Side-chain swaps in a minibinder against an RlpA-like double-psi beta-barrel protein

The target is an RlpA-like protein double-psi beta-barrel domain-containing protein from Ceratobasidiaceae.

Target sequence: MKGFFAVATAAVAVLSSVGSSSARSSHEKRVKHTGQMTWYHPPQENDGCGYKVPDGAPAVHVSSKYWRNGENCGQWVNLKANGKQSYGIVTGECKTCPSDGIDTAPLLFNDFGPQDDGLYQCEWNFMKKGWAPADIPECD

Starting binder sequence: MSEEEEKKRKKIEELIEQLEFLISILQYLLRKLKESPDIDPEKVEEIKKIMEEVRKLLPELLEKLMEAQ

Structure prediction before any mutation:
């Protein structure tokens, strides 16, 4: 029993720390996309990644071009629109989006402006797999 | 491994993925709270409670996954 908890604890810690160490190669070659940022109406039937997505989560749906059968599920994206910046996490597919469009949960869209504006031009990029917004340690 | 055992293993893996996703969301929300001085204390407490519940479940699921191998 003790060995299982030690392994499980170590596995969680390793998973939490992996994204920060290898950012160098992906950071050097991040592809930026420019397209329309829209927002979707929850509840969508079965989010494409299979997650139960809590209300208020900074979720995004990617176009079919980037869906790749769920390859990007759980991956973070950087979003810049209307002079503002935020992060979203991929939870599904937007089948109606243009190729470089991105569809956000409504509360994430609010970081950029009122939902009644309908859409903003957005520059966005995938963060490296394993990156998370709170993975940067406070202590050295 | 039987078909039944493989189905159980896949269900456990899906639950682990769900918990890791939830942890990611909770960490993001905590970062947003640290960046904002206008914090709603009720939301902070709610997030902390959810994180505690999720963290209690993860070792149990990992143990079950090891049993299913």
């Amino acid at each position: 029993m003790k060995g299982f908890f030690a392994v499980a604890t170590a596995a969680v810690a390793v998973l939490s720390s992996v994204g920060s160490s290898s950012a160098r190669s992906s950071h050097e070659k991040r592809v930026k996309h420019t397209g329309q940022m829209t927002w979707y109406h929850p509840p969508q039937e079965n989010d494409g990644c299979g997650y139960k997505v809590p209300d208020g989560a900074p979720a995004v749906h990617v176009s079919s071009k980037y869906w790749r059968n769920g390859e990007n599920c759980g991956q973070w994206v950087n979003l810049k629109a209307n002079g503002k910046q935020s992060y979203g996490i991929v939870t599904g597919e937007c089948k109606t989006c243009p190729s470089d469009g991105i569809d956000t949960a409504p509360l994430l869209f609010n970081d950029f402006g009122p939902q009644d504006d309908g859409l903003y031009q957005c520059e966005w990029n995938f963060m490296k797999k394993g990156w998370a917004p709170a993975d940067i340690p406070e202590c050295d | 491994m039987s078909e039944e055992e493989e189905k159980k293993r896949k269900k456990i893996e899906e639950l682990i993925e769900q918990l890791e996703f939830l942890i990611s969301i909770l960490q993001y929300l905590l970062r947003k709270l640290k960046e904002s001085p206008d914090i709603d204390p009720e939301k902070v407490e709610e997030i902390k409670k959810i994180m505690e519940e999720v963290r209690k479940l993860l070792p149990e699921l990992l143990e079950k996954l090891m049993e299913a191998q």

All structures and all verdicts on binding here come from computed predictions, not from measurements.

The first variant carries Q27K in helix 1 of the binder, where Gln27 rests against target Ala134. It outperforms the starting design in silico and becomes the parent, the design on which later swaps are made and judged. Lys27 has no persistent target contact, but the binder shifts, bringing its Phe21, Leu22 and Ile50 against target Pro54. The gain probably comes from this reseating around a nonpolar ring.

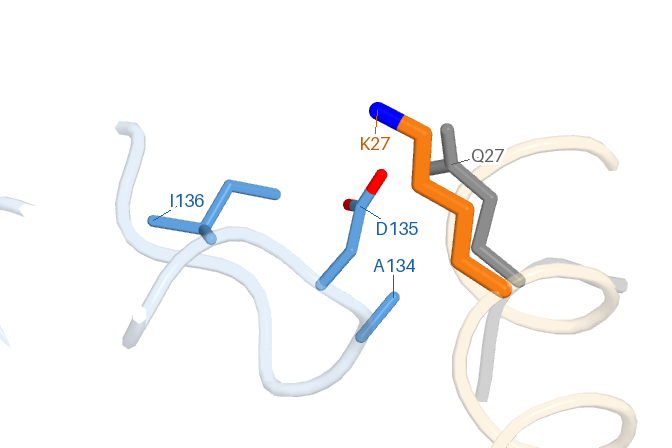
Q27K near target Ala134, Asp135 and Ile136, with the old side chain in gray, the new one in orange and target residues in blue. Each close-up shows one of several predicted models, with close polar atoms joined by dashes; the description keeps to bonds found in a majority of the models.

The next variant pairs I25V in helix 1 with I50K in helix 2. Ile25 lies against target Pro54, Ala57 and Pro58, and Ile50 against Pro54. The pair is predicted to destabilize the complex and is dropped. In a shifted pose, Val25 reaches only Ala57 and Lys50 loses touch with the target. Thinner nonpolar cover on this loop is a likely cause, though either swap could be responsible.

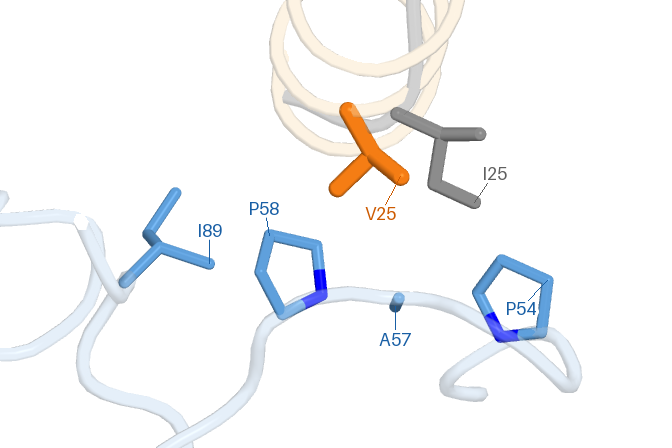
I25V beside target Pro54, Ala57, Pro58 and Ile89, with the old binder overlaid on the new pose.

K27A and I50E replace a lysine with no lasting target contact and the isoleucine on target Pro54. This variant underperforms by a wide margin in silico. The binder moves, Ala27 only grazes target Pro133 and Ala134, and Glu50 leaves Pro54. A charge may suit position 50 poorly, but the lysine gained earlier is lost too.

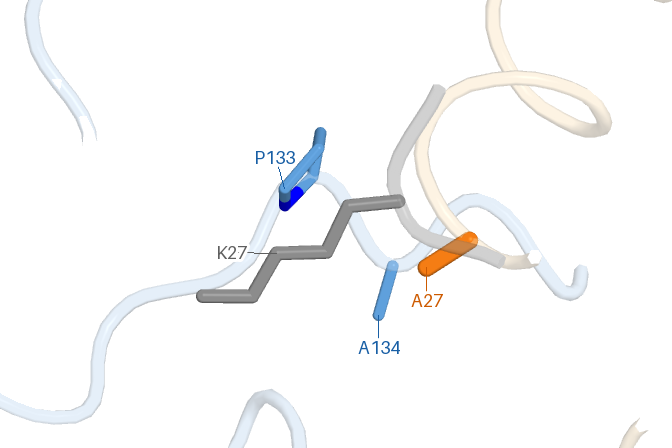
K27A beside target Pro133 and Ala134, with the old binder overlaid on the new pose.

E17N and Y28W both fall in helix 1. Glu17 brushes target Tyr51, while Tyr28 packs against target Pro58, Trp76 and Pro133 and hydrogen-bonds to Ser86. Predicted stability is essentially unchanged, and the parent is retained. Asn17 still brushes Tyr51, and Trp28 keeps the packing without the hydrogen bond, suggesting that the ring matters more than the hydroxyl. As the pose shifts, binder Ile50 leaves Pro54, while Lys27 and Arg31 gain packing that may compensate.

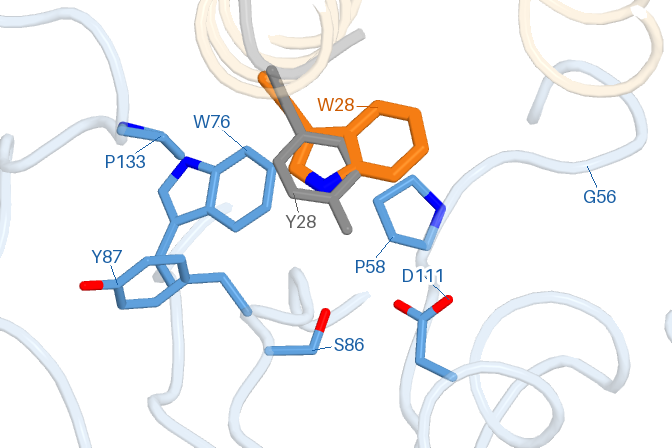
Y28W among target Pro58, Trp76, Ser86 and Pro133.

Q18N shortens a helix 1 glutamine that lies along target Tyr51 and Lys52 and hydrogen-bonds to the Lys52 backbone. It comes with K43Y, at a helix 2 position then clear of the target. Together they are predicted to destabilize the complex severely. No reliable pose emerges, so contacts cannot be read. Asparagine may be too short to reach that backbone, although Tyr43 could also contribute.

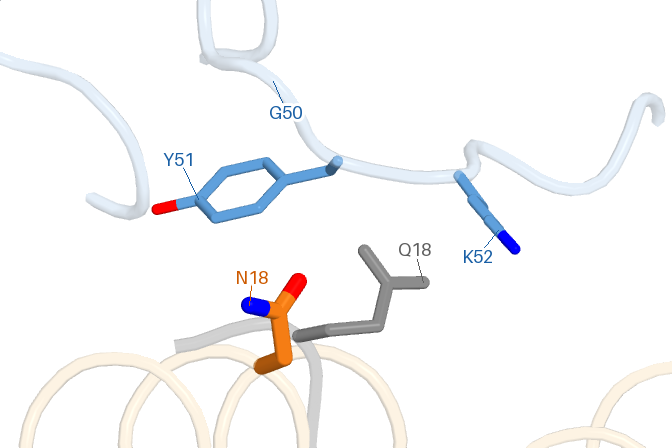
Q18N near target Gly50, Tyr51 and Lys52.

Y28R removes the ring set against target Pro58, Trp76 and Pro133, and I50V trims the side chain on target Pro54. In silico, the variant greatly underperforms the parent. Its placement on the target is uncertain. Since tryptophan was tolerated at position 28, losing the aromatic face is a plausible cause, but the smaller Val50 cannot be excluded.

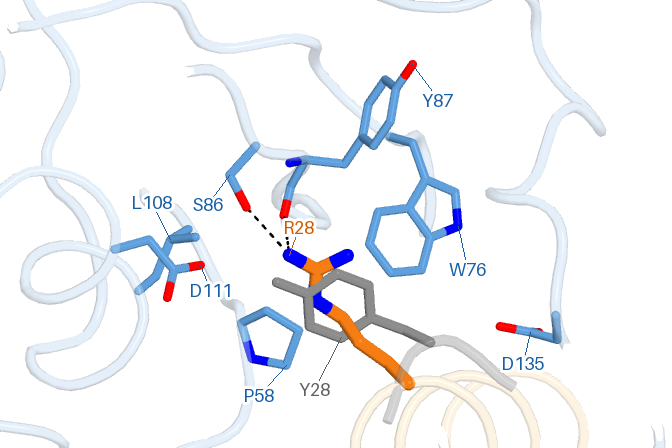
Y28R with target Pro58, Trp76, Ser86, Tyr87 and Asp111.

S24E changes a helix 1 serine that touches target Trp76, and E52R reverses a helix 2 charge away from the interface. These swaps are predicted to stabilize the complex, and both enter the parent. Glu24 hydrogen-bonds to Trp76 and packs against it and target Ile89, while Arg52 stays clear. The pose adjusts, with binder Lys27 meeting Ile136, Arg31 meeting Tyr87 and Tyr28 leaving Pro133. A carboxylate is a natural partner for the indole NH, making Glu24 the likelier contributor, though it is not tested alone.

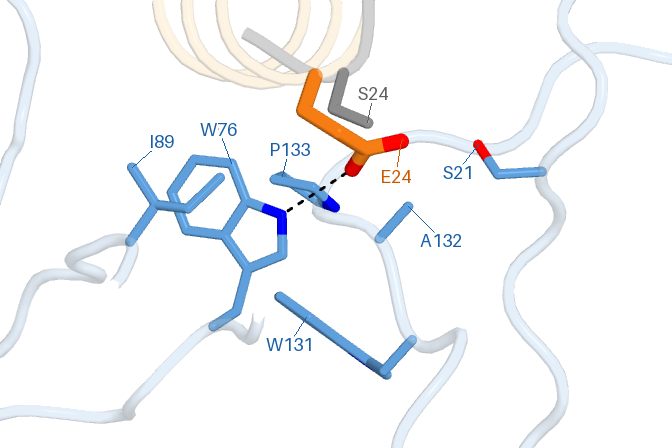
S24E beside target Trp76, Ile89 and Trp131, with the old binder overlaid on the new pose.

L19F and F21W enlarge two helix 1 residues. Leu19 makes no regular contact, whereas Phe21 nestles among target Tyr51, Val53, Pro54, Ile89 and Thr91. A large predicted destabilization follows, and the model finds no dependable binding mode. The indole may be too big for this site, or Phe19 may disturb the binder's own packing.

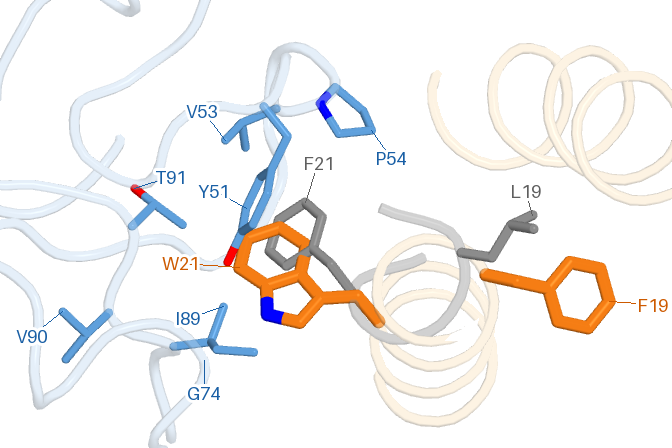
F21W and L19F, with target Tyr51, Val53, Pro54, Ile89 and Thr91.

L30I and R31Y sit late in helix 1. Leu30 is off the target, while Arg31 packs against target Tyr87 and Pro133 and hydrogen-bonds to Tyr87 and the Pro133 backbone. The variant outperforms the parent in silico and replaces it. Ile30 now touches target Ala134, and Tyr31 keeps the packing without the hydrogen bonds. Binder Lys32 also loses its salt bridge to target Asp111. Nonpolar and aromatic contact seems to outweigh these polar losses, with the credit undivided between the swaps.

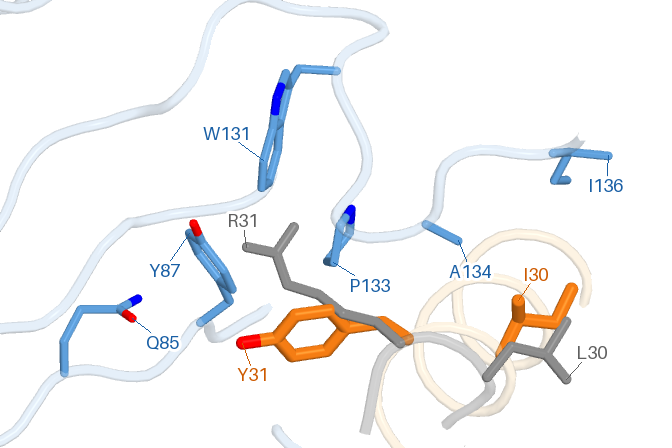
R31Y and L30I beside target Tyr87, Pro133, Ala134 and Ile136.

In helix 2, K48E alters a lysine with no stable target contact, and L57K a leucine lying on target Lys52 and Pro54. The combination underperforms in silico and is set aside. Neither new residue engages the target, and binder Ile50 and Glu53 lose their packing on Ala57 and Asp55, although the Lys32 salt bridge returns. Losing the leucine's nonpolar contact may account for part of the decline.

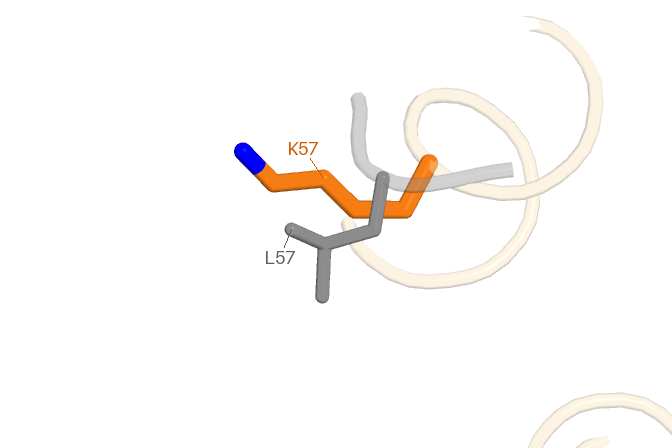
L57K, with the old binder overlaid on the new pose and no target residue close enough to draw.

K27Y is made alone, at a lysine that now rests on target Ala132 and Ala134. It is predicted to destabilize the complex strongly. Tyr27 keeps those contacts and adds Ile136, so the contacts do not explain the result. Lysine's positive charge, near target Asp135, might be what is missed, which would also fit its advantage over glutamine.

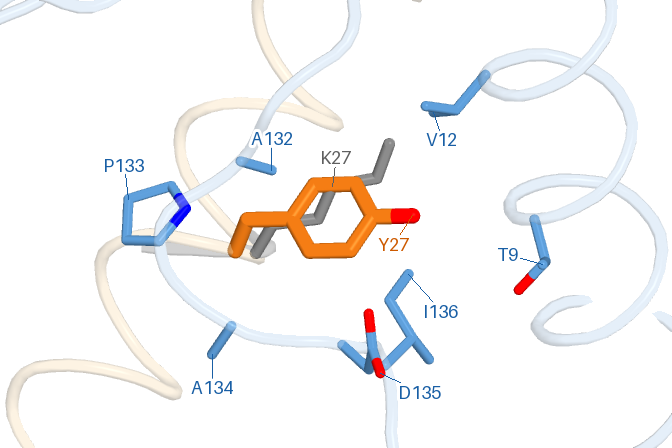
K27Y beside target Ala132, Pro133, Ala134, Asp135 and Ile136, with the old binder overlaid on the new pose.

E6K, early in helix 1, accompanies K48E, and neither original residue holds a target contact. The variant underperforms the parent in silico. The new side chains also stay clear, yet binder Ile50 leaves target Ala57 and Leu57 leaves Lys52 and Pro54. This suggests an indirect effect on how helix 2 sits.

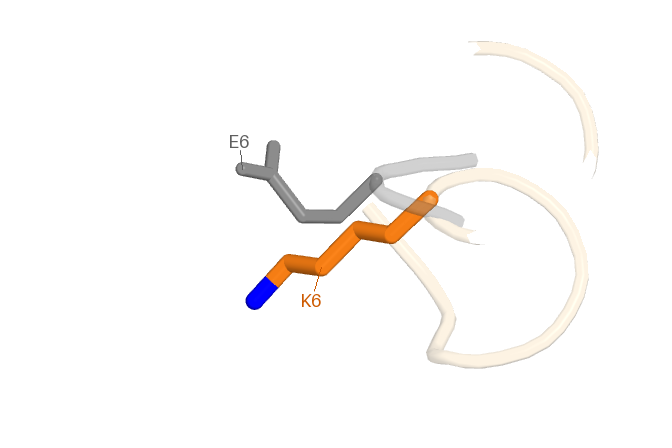
E6K, with no target residue close enough to draw.

K48E is then made by itself, again replacing a lysine away from the target. The predicted effect is destabilizing. Glu48 makes no contact, leaving the interface with no explanation to offer. Added negative charge may be unfavorable on a helix that approaches target Asp55 and Asp111. This swap could also account for some of the decline in both pairs that contained it.

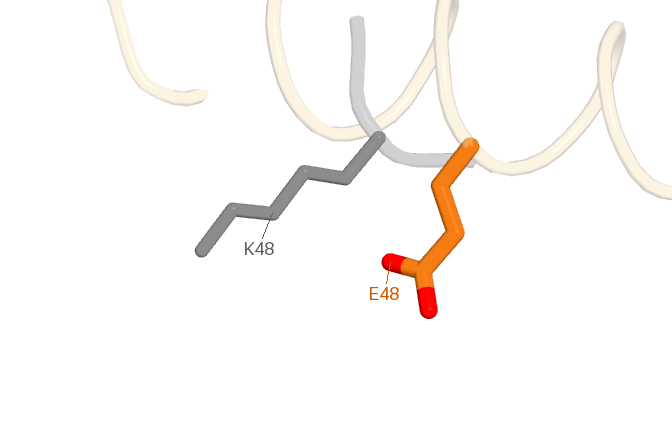
K48E, with the old binder overlaid on the new pose and no target residue close enough to draw.

M51A and R55Q change two helix 2 residues that do not engage the target. In silico, this variant underperforms. The replacements make no contact either, but the pose shifts. Binder Glu24, Lys27 and Tyr31 lose target Ile89, Ala132 and Tyr87, respectively, while Ile25 and Tyr28 gain contacts. The original residues may help support the helices in their binding arrangement.

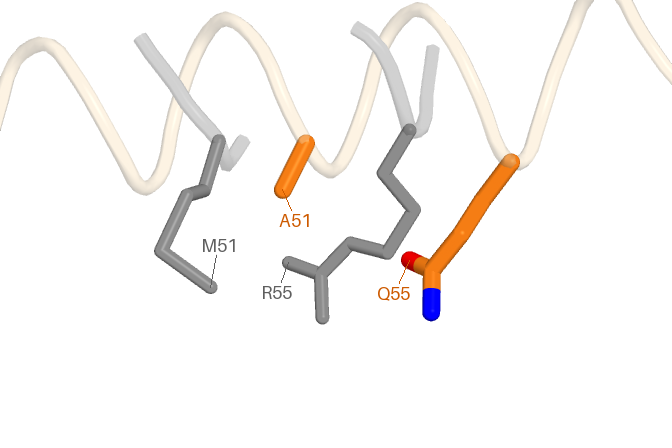
M51A and R55Q, with no target residue close enough to draw.

F21L replaces the ring among target Tyr51, Val53, Pro54, Ile89 and Thr91, and V54L enlarges a helix 2 valine that skims target Pro54. The complex is predicted to be heavily destabilized. Leu21 retains only Tyr51, Leu54 makes no contact, and in the altered pose binder Lys49 loses its salt bridge to target Asp55. Leucine probably fills the phenylalanine site poorly, though V54L may add to the loss.

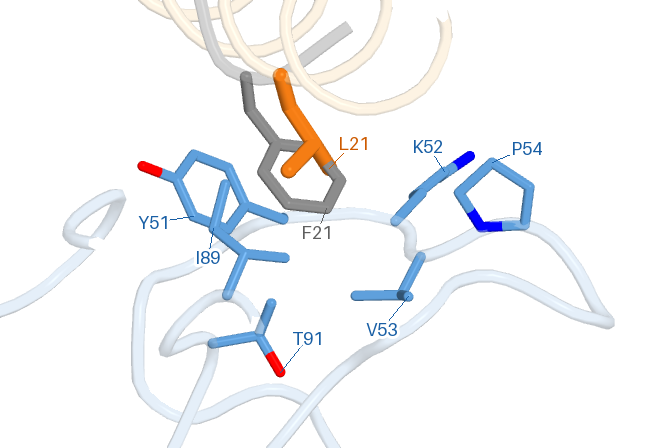
F21L among target Tyr51, Val53, Pro54, Ile89 and Thr91.

F21I puts a branched side chain at the same site, alongside L57F at the leucine on target Lys52 and Pro54. This variant underperforms drastically in silico, with no trustworthy pose. Larger and smaller replacements for Phe21 have now fared similarly, pointing to a close shape match, although each came with a second swap.

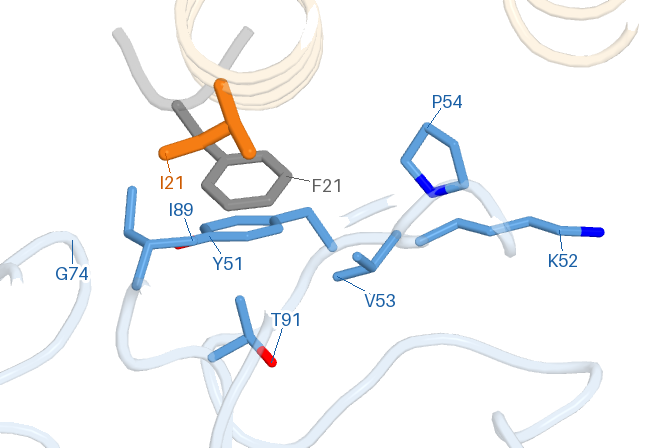
F21I with target Tyr51, Val53, Pro54, Ile89 and Thr91.

K27N shortens the lysine on target Ala132 and Ala134, and E53R reverses the charge of a helix 2 glutamate lying against target Pro54 and Asp55. The prediction is a major destabilization. Asn27 loses contact, and Arg53 keeps only Pro54, forming no salt bridge to Asp55. The binder shifts, taking Phe21 off Pro54 and Glu24 off Ile89. Loss of Lys27 fits the earlier results there, but Arg53 may share the blame.

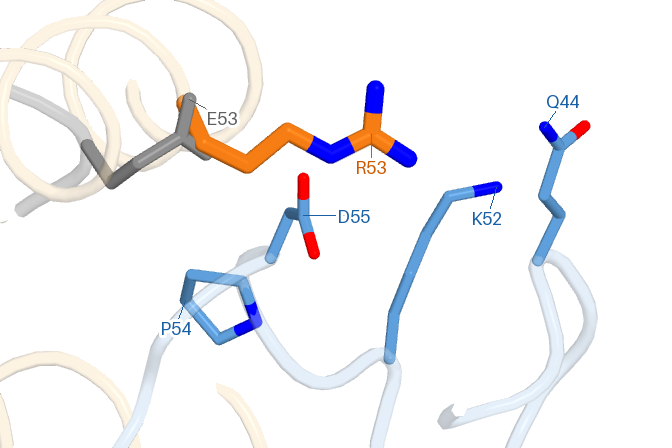
E53R near target Gln44, Lys52, Pro54 and Asp55.

I25L changes an isoleucine now only lightly touching target Ala57, Pro58 and Ile89, while L57K again replaces the leucine on target Lys52 and Pro54. The variant underperforms in silico and is not kept. Leu25 packs against Pro54 and Ala57, but Lys57 disengages, and binder Phe21 and Leu22 both leave Pro54. The new contact seems not to repay those losses.

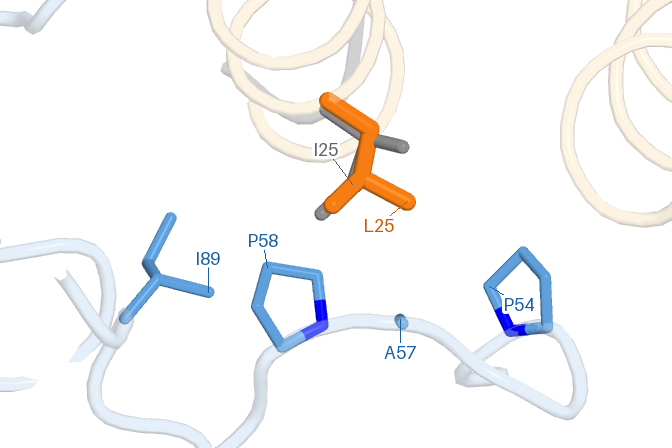
I25L beside target Pro54, Ala57, Pro58 and Ile89.

The best design carries S24E, Q27K, L30I, R31Y and E52R. It far outperforms the starting binder in silico, and its interface is predicted with confidence.

Final binder sequence: MSEEEEKKRKKIEELIEQLEFLIEILKYLIYKLKESPDIDPEKVEEIKKIMREVRKLLPELLEKLMEAQ

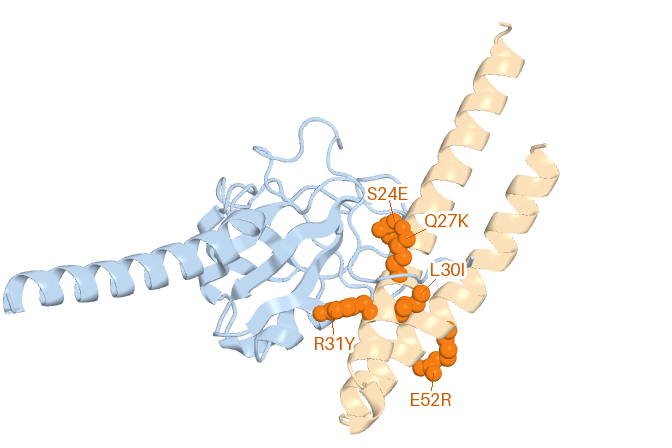
The whole final complex, with the target in pale blue, the binder in pale orange and side chains that differ from the start as orange spheres.

For this target, the predictions favor a binder whose helix 1 covers a largely nonpolar surface. They favor phenylalanine at position 21 among target Tyr51, Val53, Pro54, Ile89 and Thr91, an aromatic ring at 28 against Pro58 and Trp76, and isoleucine and tyrosine at 30 and 31 against Ala134, Pro133 and Tyr87. The favored polar residues are long: Gln18 reaching the target's Lys52 backbone, Glu24 bonding to Trp76, and Lys27 lying along Ala132 and Ala134. Binder Leu22, Ile50 and Leu57 provide nonpolar cover for the target loop from Lys52 to Ala57, and Lys43 and Lys49 pair with target Asp111 and Asp55.

The predictions disfavor resizing Phe21, shortening Gln18, replacing Lys27, putting arginine at 28, and placing charges at 50 or 57. They also disfavor glutamate at 48, even though it lies away from the interface. Only the preferences at 27 and 48 rest on single swaps, so the others are less certain.